# Designing a minibinder against the thioesterase THEM4

The target is acyl-coenzyme A thioesterase THEM4 from Acidobacteriota, or possibly one domain of it.

Target sequence: MKQPPGRRKTASKPNFCFACGPDNPGGMHLKFISDASGQRYISRFRLNKRYTGPPDHCHGGIIATILDDAMSKLNKLRDQPAATARMTVDYLKPVPLREPLRVESREISKRGRRLTRIAEICDEKGTVLARSRGVFVLLNSRHAFRQKP

Its binding site consists mostly of strands and loops, where positively charged side chains lie among hydrophobic ones. The binder is a 73-residue miniprotein.

Starting binder: QTFSENEYFFIDDDGAFVIARGDRTFRFSPEQLEKLSGPRSPESDAILARMAERLGLDSVEDAYRYMRFILNN

All structures and binding outcomes here are computational estimates, and none has been measured. Each variant is made from the best design so far and compared with it. Substitutions always refer to the binder.

## Glu5Phe/Arg68Val

Is predicted binding to the target enhanced by the Glu5Phe/Arg68Val variant?

Result: No, diminished. The binder's loop residue Glu5 originally makes a backbone hydrogen bond to target Arg44, while Arg68, in its third helix, has no steady contact. The variant cannot be placed reliably on the target, and neither substitution can be singled out.

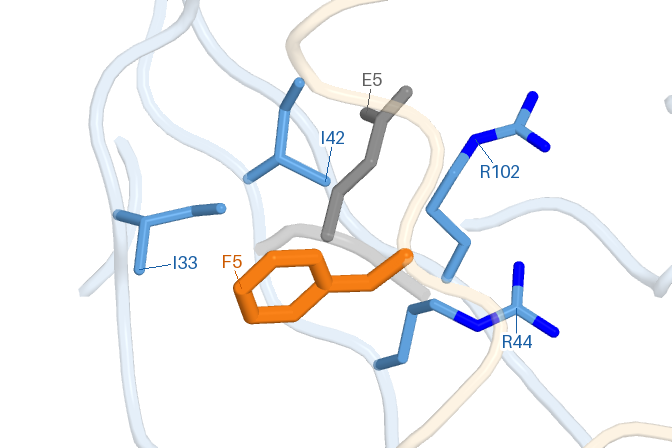
Glu5Phe near target Ile33, Ile42 and Arg44, with the old side chain gray, the new one orange and target residues blue. In every panel, a dashed line is a polar contact in that particular model; only those that persist from model to model count as bonds in the text.

## Asn6Trp/Asp13Gln

If Asn6Trp/Asp13Gln went into the binder, would the complex be more or less stable?

Result: Much less stable, by prediction. Of these binder loop residues, Asn6 only grazes target Arg44, whereas Asp13 forms a salt bridge with target Arg98 and a hydrogen bond to the backbone of target Lys49. No dependable binding mode remains. Glutamine's lack of charge may be responsible, though the bulky tryptophan could contribute.

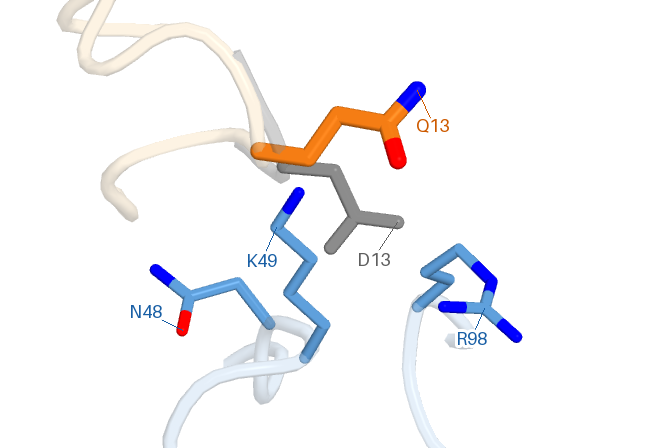
Asp13Gln, overlaid on the earlier pose, beside target Asn48, Lys49 and Arg98.

## Asp13Glu

What verdict would you give Asp13Glu for binding the target?

Result: Unfavourable; predicted binding goes down sharply. Glutamate keeps the negative charge, yet the binder finds no convincing placement. Its extra methylene plausibly puts the carboxylate out of position for target Arg98 and the Lys49 backbone.

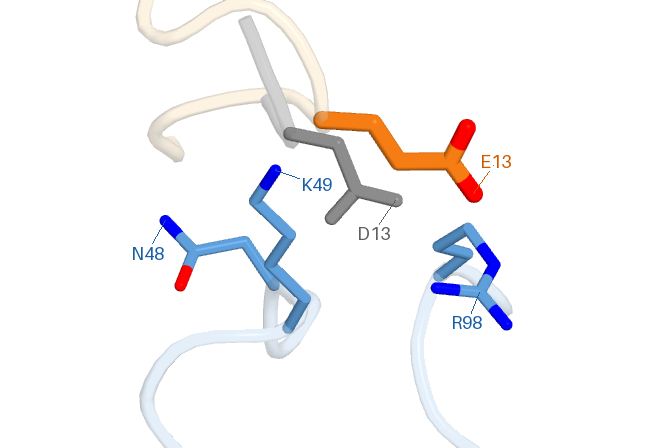
Asp13Glu, overlaid on the earlier pose, beside target Asn48, Lys49 and Arg98.

## Phe9Gln

Does Phe9Gln enhance predicted binding?

Result: No, it is diminished. Phe9, in the binder's first strand, rests against target Pro4, His29 and Lys31. With glutamine the docking becomes uncertain, suggesting that a flexible polar side chain cannot replace the ring's broad nonpolar surface.

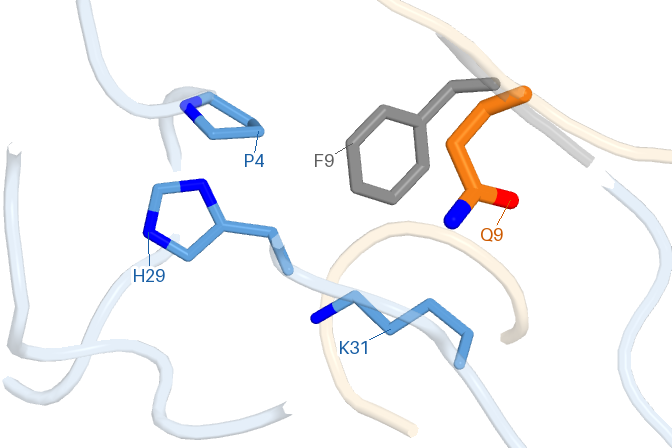
Phe9Gln with target Pro4, His29 and Lys31.

## Phe10Tyr

Would Phe10Tyr make the complex more or less stable?

Result: About equally stable in the model. Either ring at this first-strand position lies against target Arg46, and the hydroxyl adds no hydrogen bond. Elsewhere, contacts to target Pro4, Pro5 and Lys31 drop away at little apparent cost. The substitution is not kept.

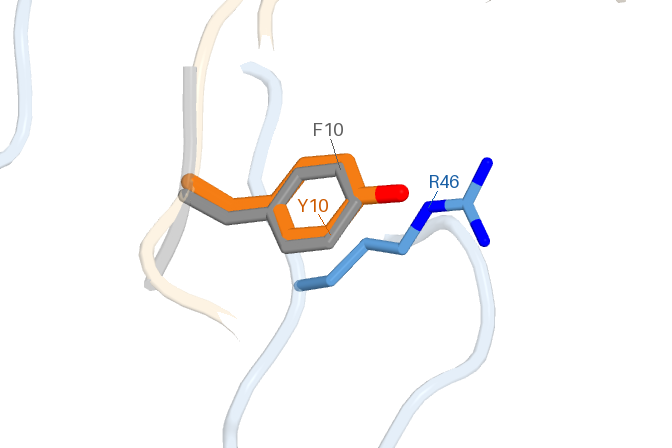
Phe10Tyr with target Arg46.

## Phe9Glu/Asp13Trp

How would you judge Phe9Glu/Asp13Trp for binding?

Result: Strongly unfavourable; computed binding falls steeply. A charge replaces the ring that meets target Pro4, His29 and Lys31, and a large neutral ring replaces the partner of target Arg98. Either could explain why no reliable complex emerges.

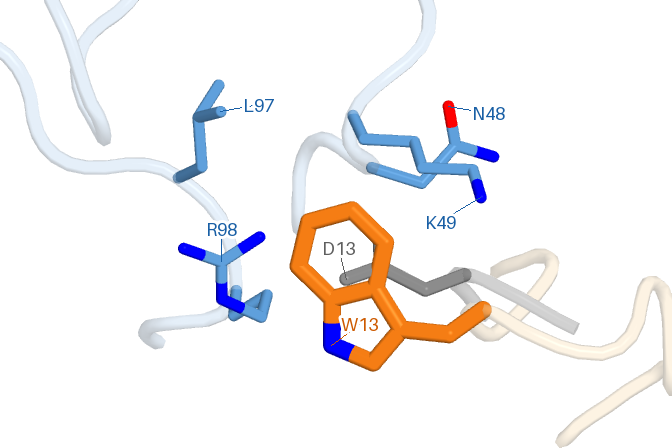
Asp13Trp, overlaid on the earlier pose, near target Lys49, Leu97 and Arg98.

## Asp13Arg

Is predicted binding enhanced by the Asp13Arg variant?

Result: No, greatly diminished. The binder's loop now carries a long, positive side chain where aspartate met target Lys49 and Arg98, and its placement is unresolved. Repulsion is plausible, but since glutamate also fares badly, losing aspartate's particular fit may be enough.

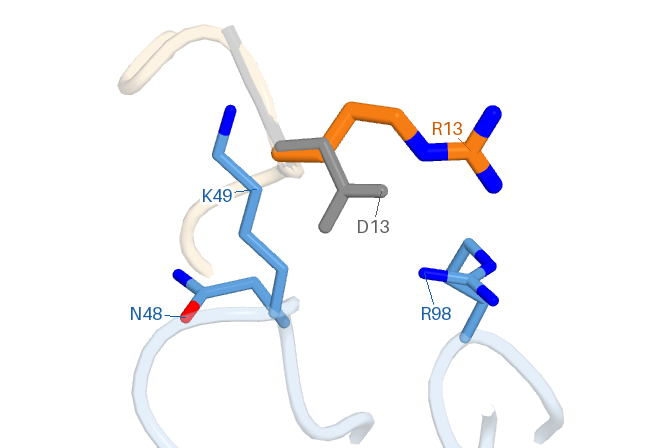
Asp13Arg, overlaid on the earlier pose, beside target Asn48, Lys49 and Arg98.

## Leu33Met/Ser37Leu

If Leu33Met/Ser37Leu went into the binder, would the complex be more or less stable?

Result: Much less stable, as modelled. Leu33 and Ser37, in the binder's first helix, both touch target Pro5. The variant has no well-defined position on the target. Longer side chains may crowd the proline, though their separate effects are unknown.

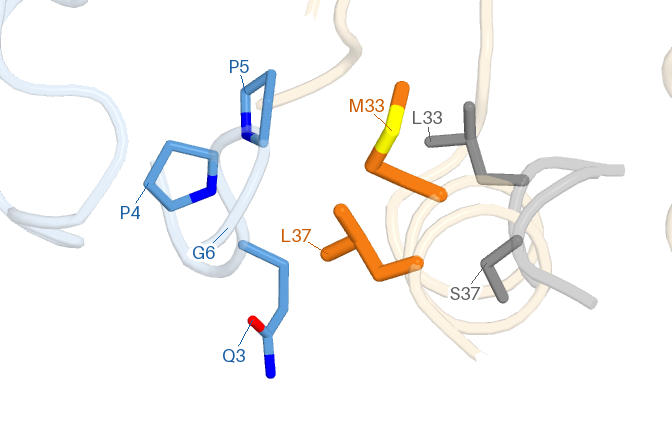
Leu33Met/Ser37Leu with target Gln3, Pro4, Pro5 and Gly6.

## Asp12Thr

What verdict would you give Asp12Thr?

Result: Unfavourable; predicted binding drops greatly. Asp12, in the binder's first strand, only brushes target Asn48, so its contacts do not explain why threonine leaves no trustworthy binding mode.

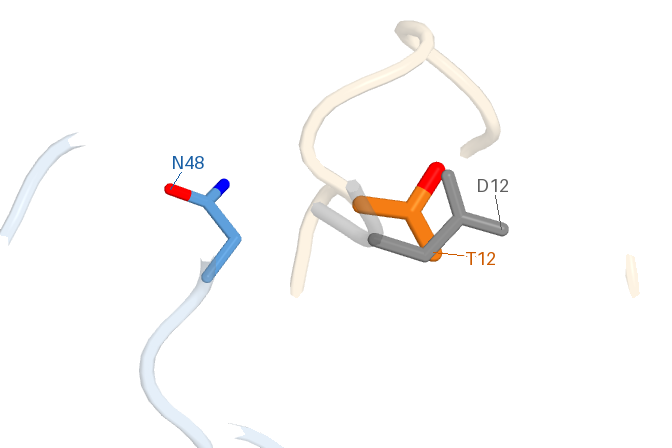
Asp12Thr, overlaid on the earlier pose, beside target Asn48.

## Phe10Tyr/Leu33Asp

Does Phe10Tyr/Leu33Asp enhance predicted binding?

Result: No, it is greatly diminished. The original residues meet target Arg46 and Pro5, respectively, and the variant cannot be docked with confidence. Because Phe10Tyr alone is neutral, Leu33Asp is the likelier cause: aspartate suits a nonpolar contact poorly and may also weaken the binder's helix.

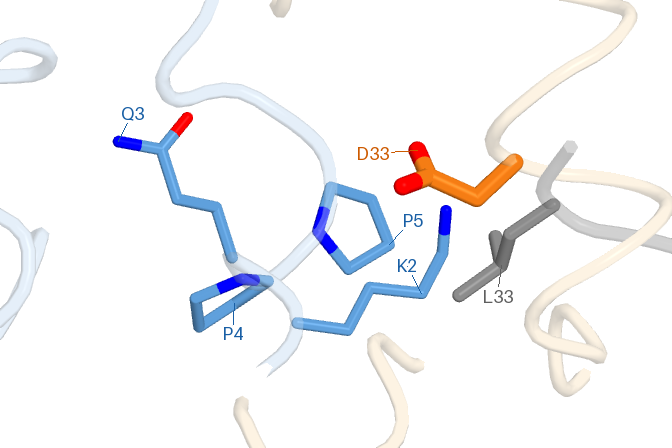
Leu33Asp with target Lys2, Gln3, Pro4 and Pro5.

## Phe10Asp

Would Phe10Asp make the complex more or less stable?

Result: The predicted complex is far less stable. Aspartate could in principle pair with target Arg46, yet no credible arrangement appears. With phenylalanine and tyrosine both tolerated, this position seems to need a ring against the arginine, or a residue better suited to a strand.

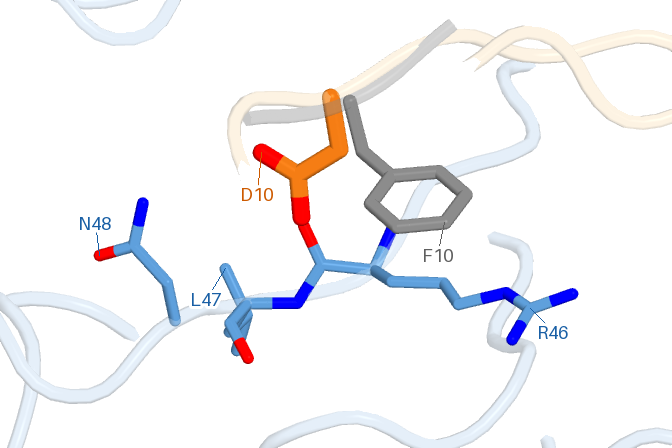
Phe10Asp, overlaid on the earlier pose, near target Arg46, Leu47 and Asn48.

## Gly38Glu

How would you judge Gly38Glu for binding?

Result: Neutral; predicted binding is flat. Neither residue at this binder loop position touches the target consistently. The binder shifts, gaining hydrogen bonds to target Arg44 and packing with Pro100, while losing a hydrogen bond to target Arg46 and packing with Pro4. These changes may cancel out, and the starting binder remains the best design so far.

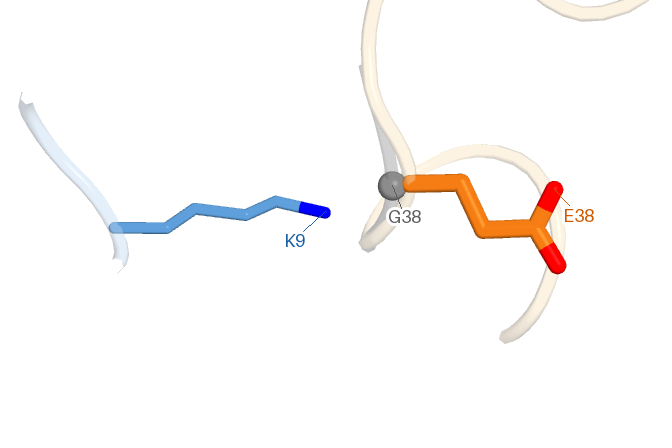
Gly38Glu and target Lys9, with the old binder overlaid on the new pose.

## Tyr8Ile/Pro30Tyr

Is predicted binding enhanced by the Tyr8Ile/Pro30Tyr variant?

Result: Yes, enhanced, and both substitutions are carried forward. In the binder's first strand, Ile8 gives up tyrosine's hydrogen bond to target Arg46 but stays against target Arg44 and Phe45 and also reaches Pro100. In its first helix, Tyr30 meets target Pro5, whereas Pro30 had no lasting contact.

The binder also repositions, gaining contacts with target His29, Lys31 and Asn48 and shedding others with Pro4, Pro5 and Ile33. Better nonpolar packing may explain the gain, but neither substitution can claim it alone.

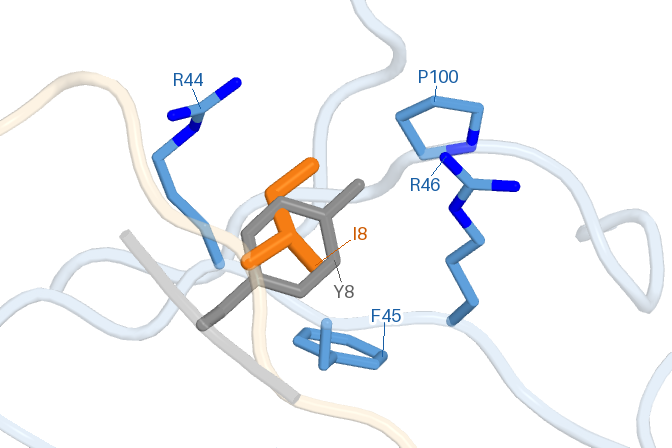
Tyr8Ile with target Arg44, Phe45, Arg46 and Pro100.

## Ala20Glu

If Ala20Glu went into the binder, would the complex be more or less stable?

Result: More stable, by prediction, and the substitution is kept. Ala20, in the binder's second strand, scarcely reaches target Arg46. The longer, negative glutamate forms a salt bridge with it, the likely source of the gain. Elsewhere, contacts form with target His29, Ile33 and Arg44, while others with Lys31 and Pro100 lapse.

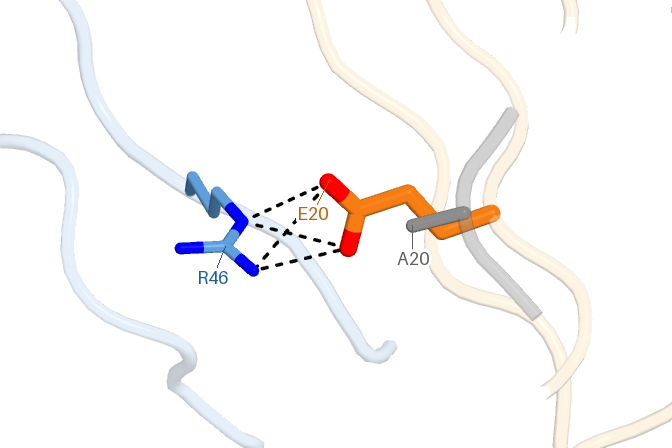
Ala20Glu with target Arg46.

## Ile11Val/Ser41Thr

What verdict would you give Ile11Val/Ser41Thr?

Result: Favourable; predicted binding goes up, making this the best design so far. In the binder's first strand, the smaller Val11 preserves isoleucine's packing against target His29 and its backbone hydrogen bond to target Asn48. Binder loop position 41 has no consistent contact before or after. Binder Glu5 newly touches target Ile42, but the contacts do not clearly explain the gain.

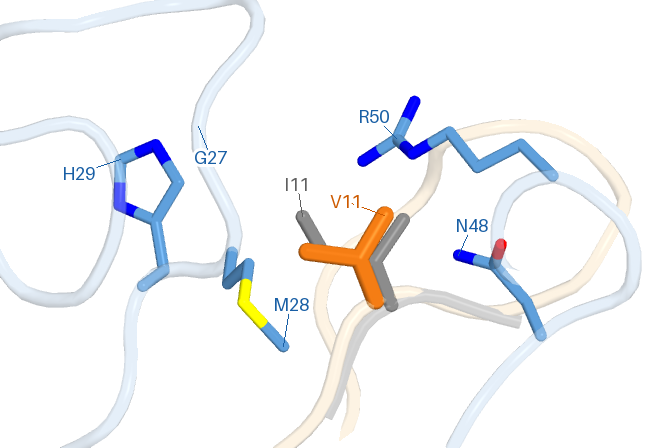
Ile11Val with target Met28, His29 and Asn48.

## Glu5Pro/Phe69Ala

Does Glu5Pro/Phe69Ala enhance predicted binding?

Result: No, it is greatly diminished, and neither substitution is kept. Proline at binder loop position 5 retains glutamate's contacts with target Ile33 and Ile42, but alanine in the third helix loses phenylalanine's contact with target Ile33. That loss, or a stiffened loop, may outweigh new hydrogen bonds from binder Asn73 to target Cys20, Phe32 and Lys76.

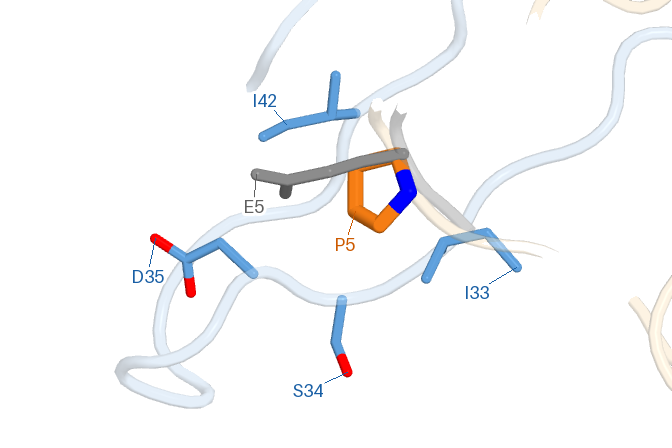
Glu5Pro with target Ile33, Ser34, Asp35 and Ile42.

## What this target wants from a binder

The best design overall carries Tyr8Ile/Ile11Val/Ala20Glu/Pro30Tyr/Ser41Thr. It is predicted to bind far better than the starting binder, with a confidently modelled interface.

Final binder: QTFSENEIFFVDDDGAFVIERGDRTFRFSYEQLEKLSGPRTPESDAILARMAERLGLDSVEDAYRYMRFILNN

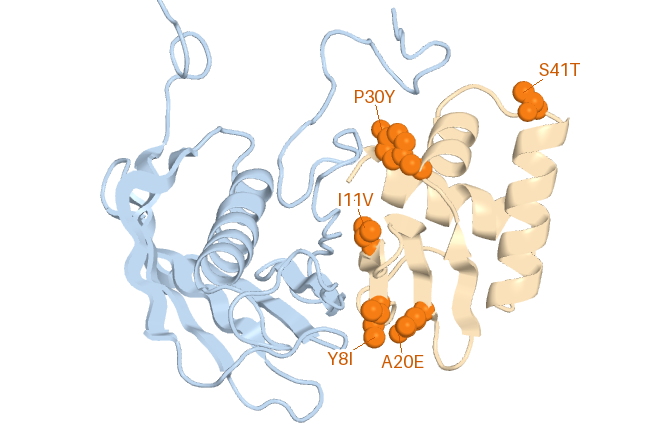
The whole final complex, with the target pale blue, the binder pale orange and side chains that differ from the start as orange spheres.

The predictions favour an interface built on the binder's first strand, whose backbone hydrogen-bonds to target Arg44 and Asn48. Along it they favour nonpolar side chains: Ile8 against target Arg44 and Phe45, Phe9 against target Lys31, an aromatic ring at position 10 against target Arg46, and Val11 against target His29.

They also favour precisely placed acids, with binder Asp13 paired to target Arg98 and binder Glu20 to target Arg46. Around this core, binder Phe3 and Phe69 cover target Ile33, and binder Tyr30 lies against target Pro25 in the final model.

The predictions argue against replacing binder Asp13, even with glutamate, swapping Asp12 for threonine, or trading the rings at positions 9 and 10 for nonaromatic polar side chains. Changes at binder Leu33, Ser37, Glu5 and Phe69 also call for caution, though that evidence comes only from paired substitutions.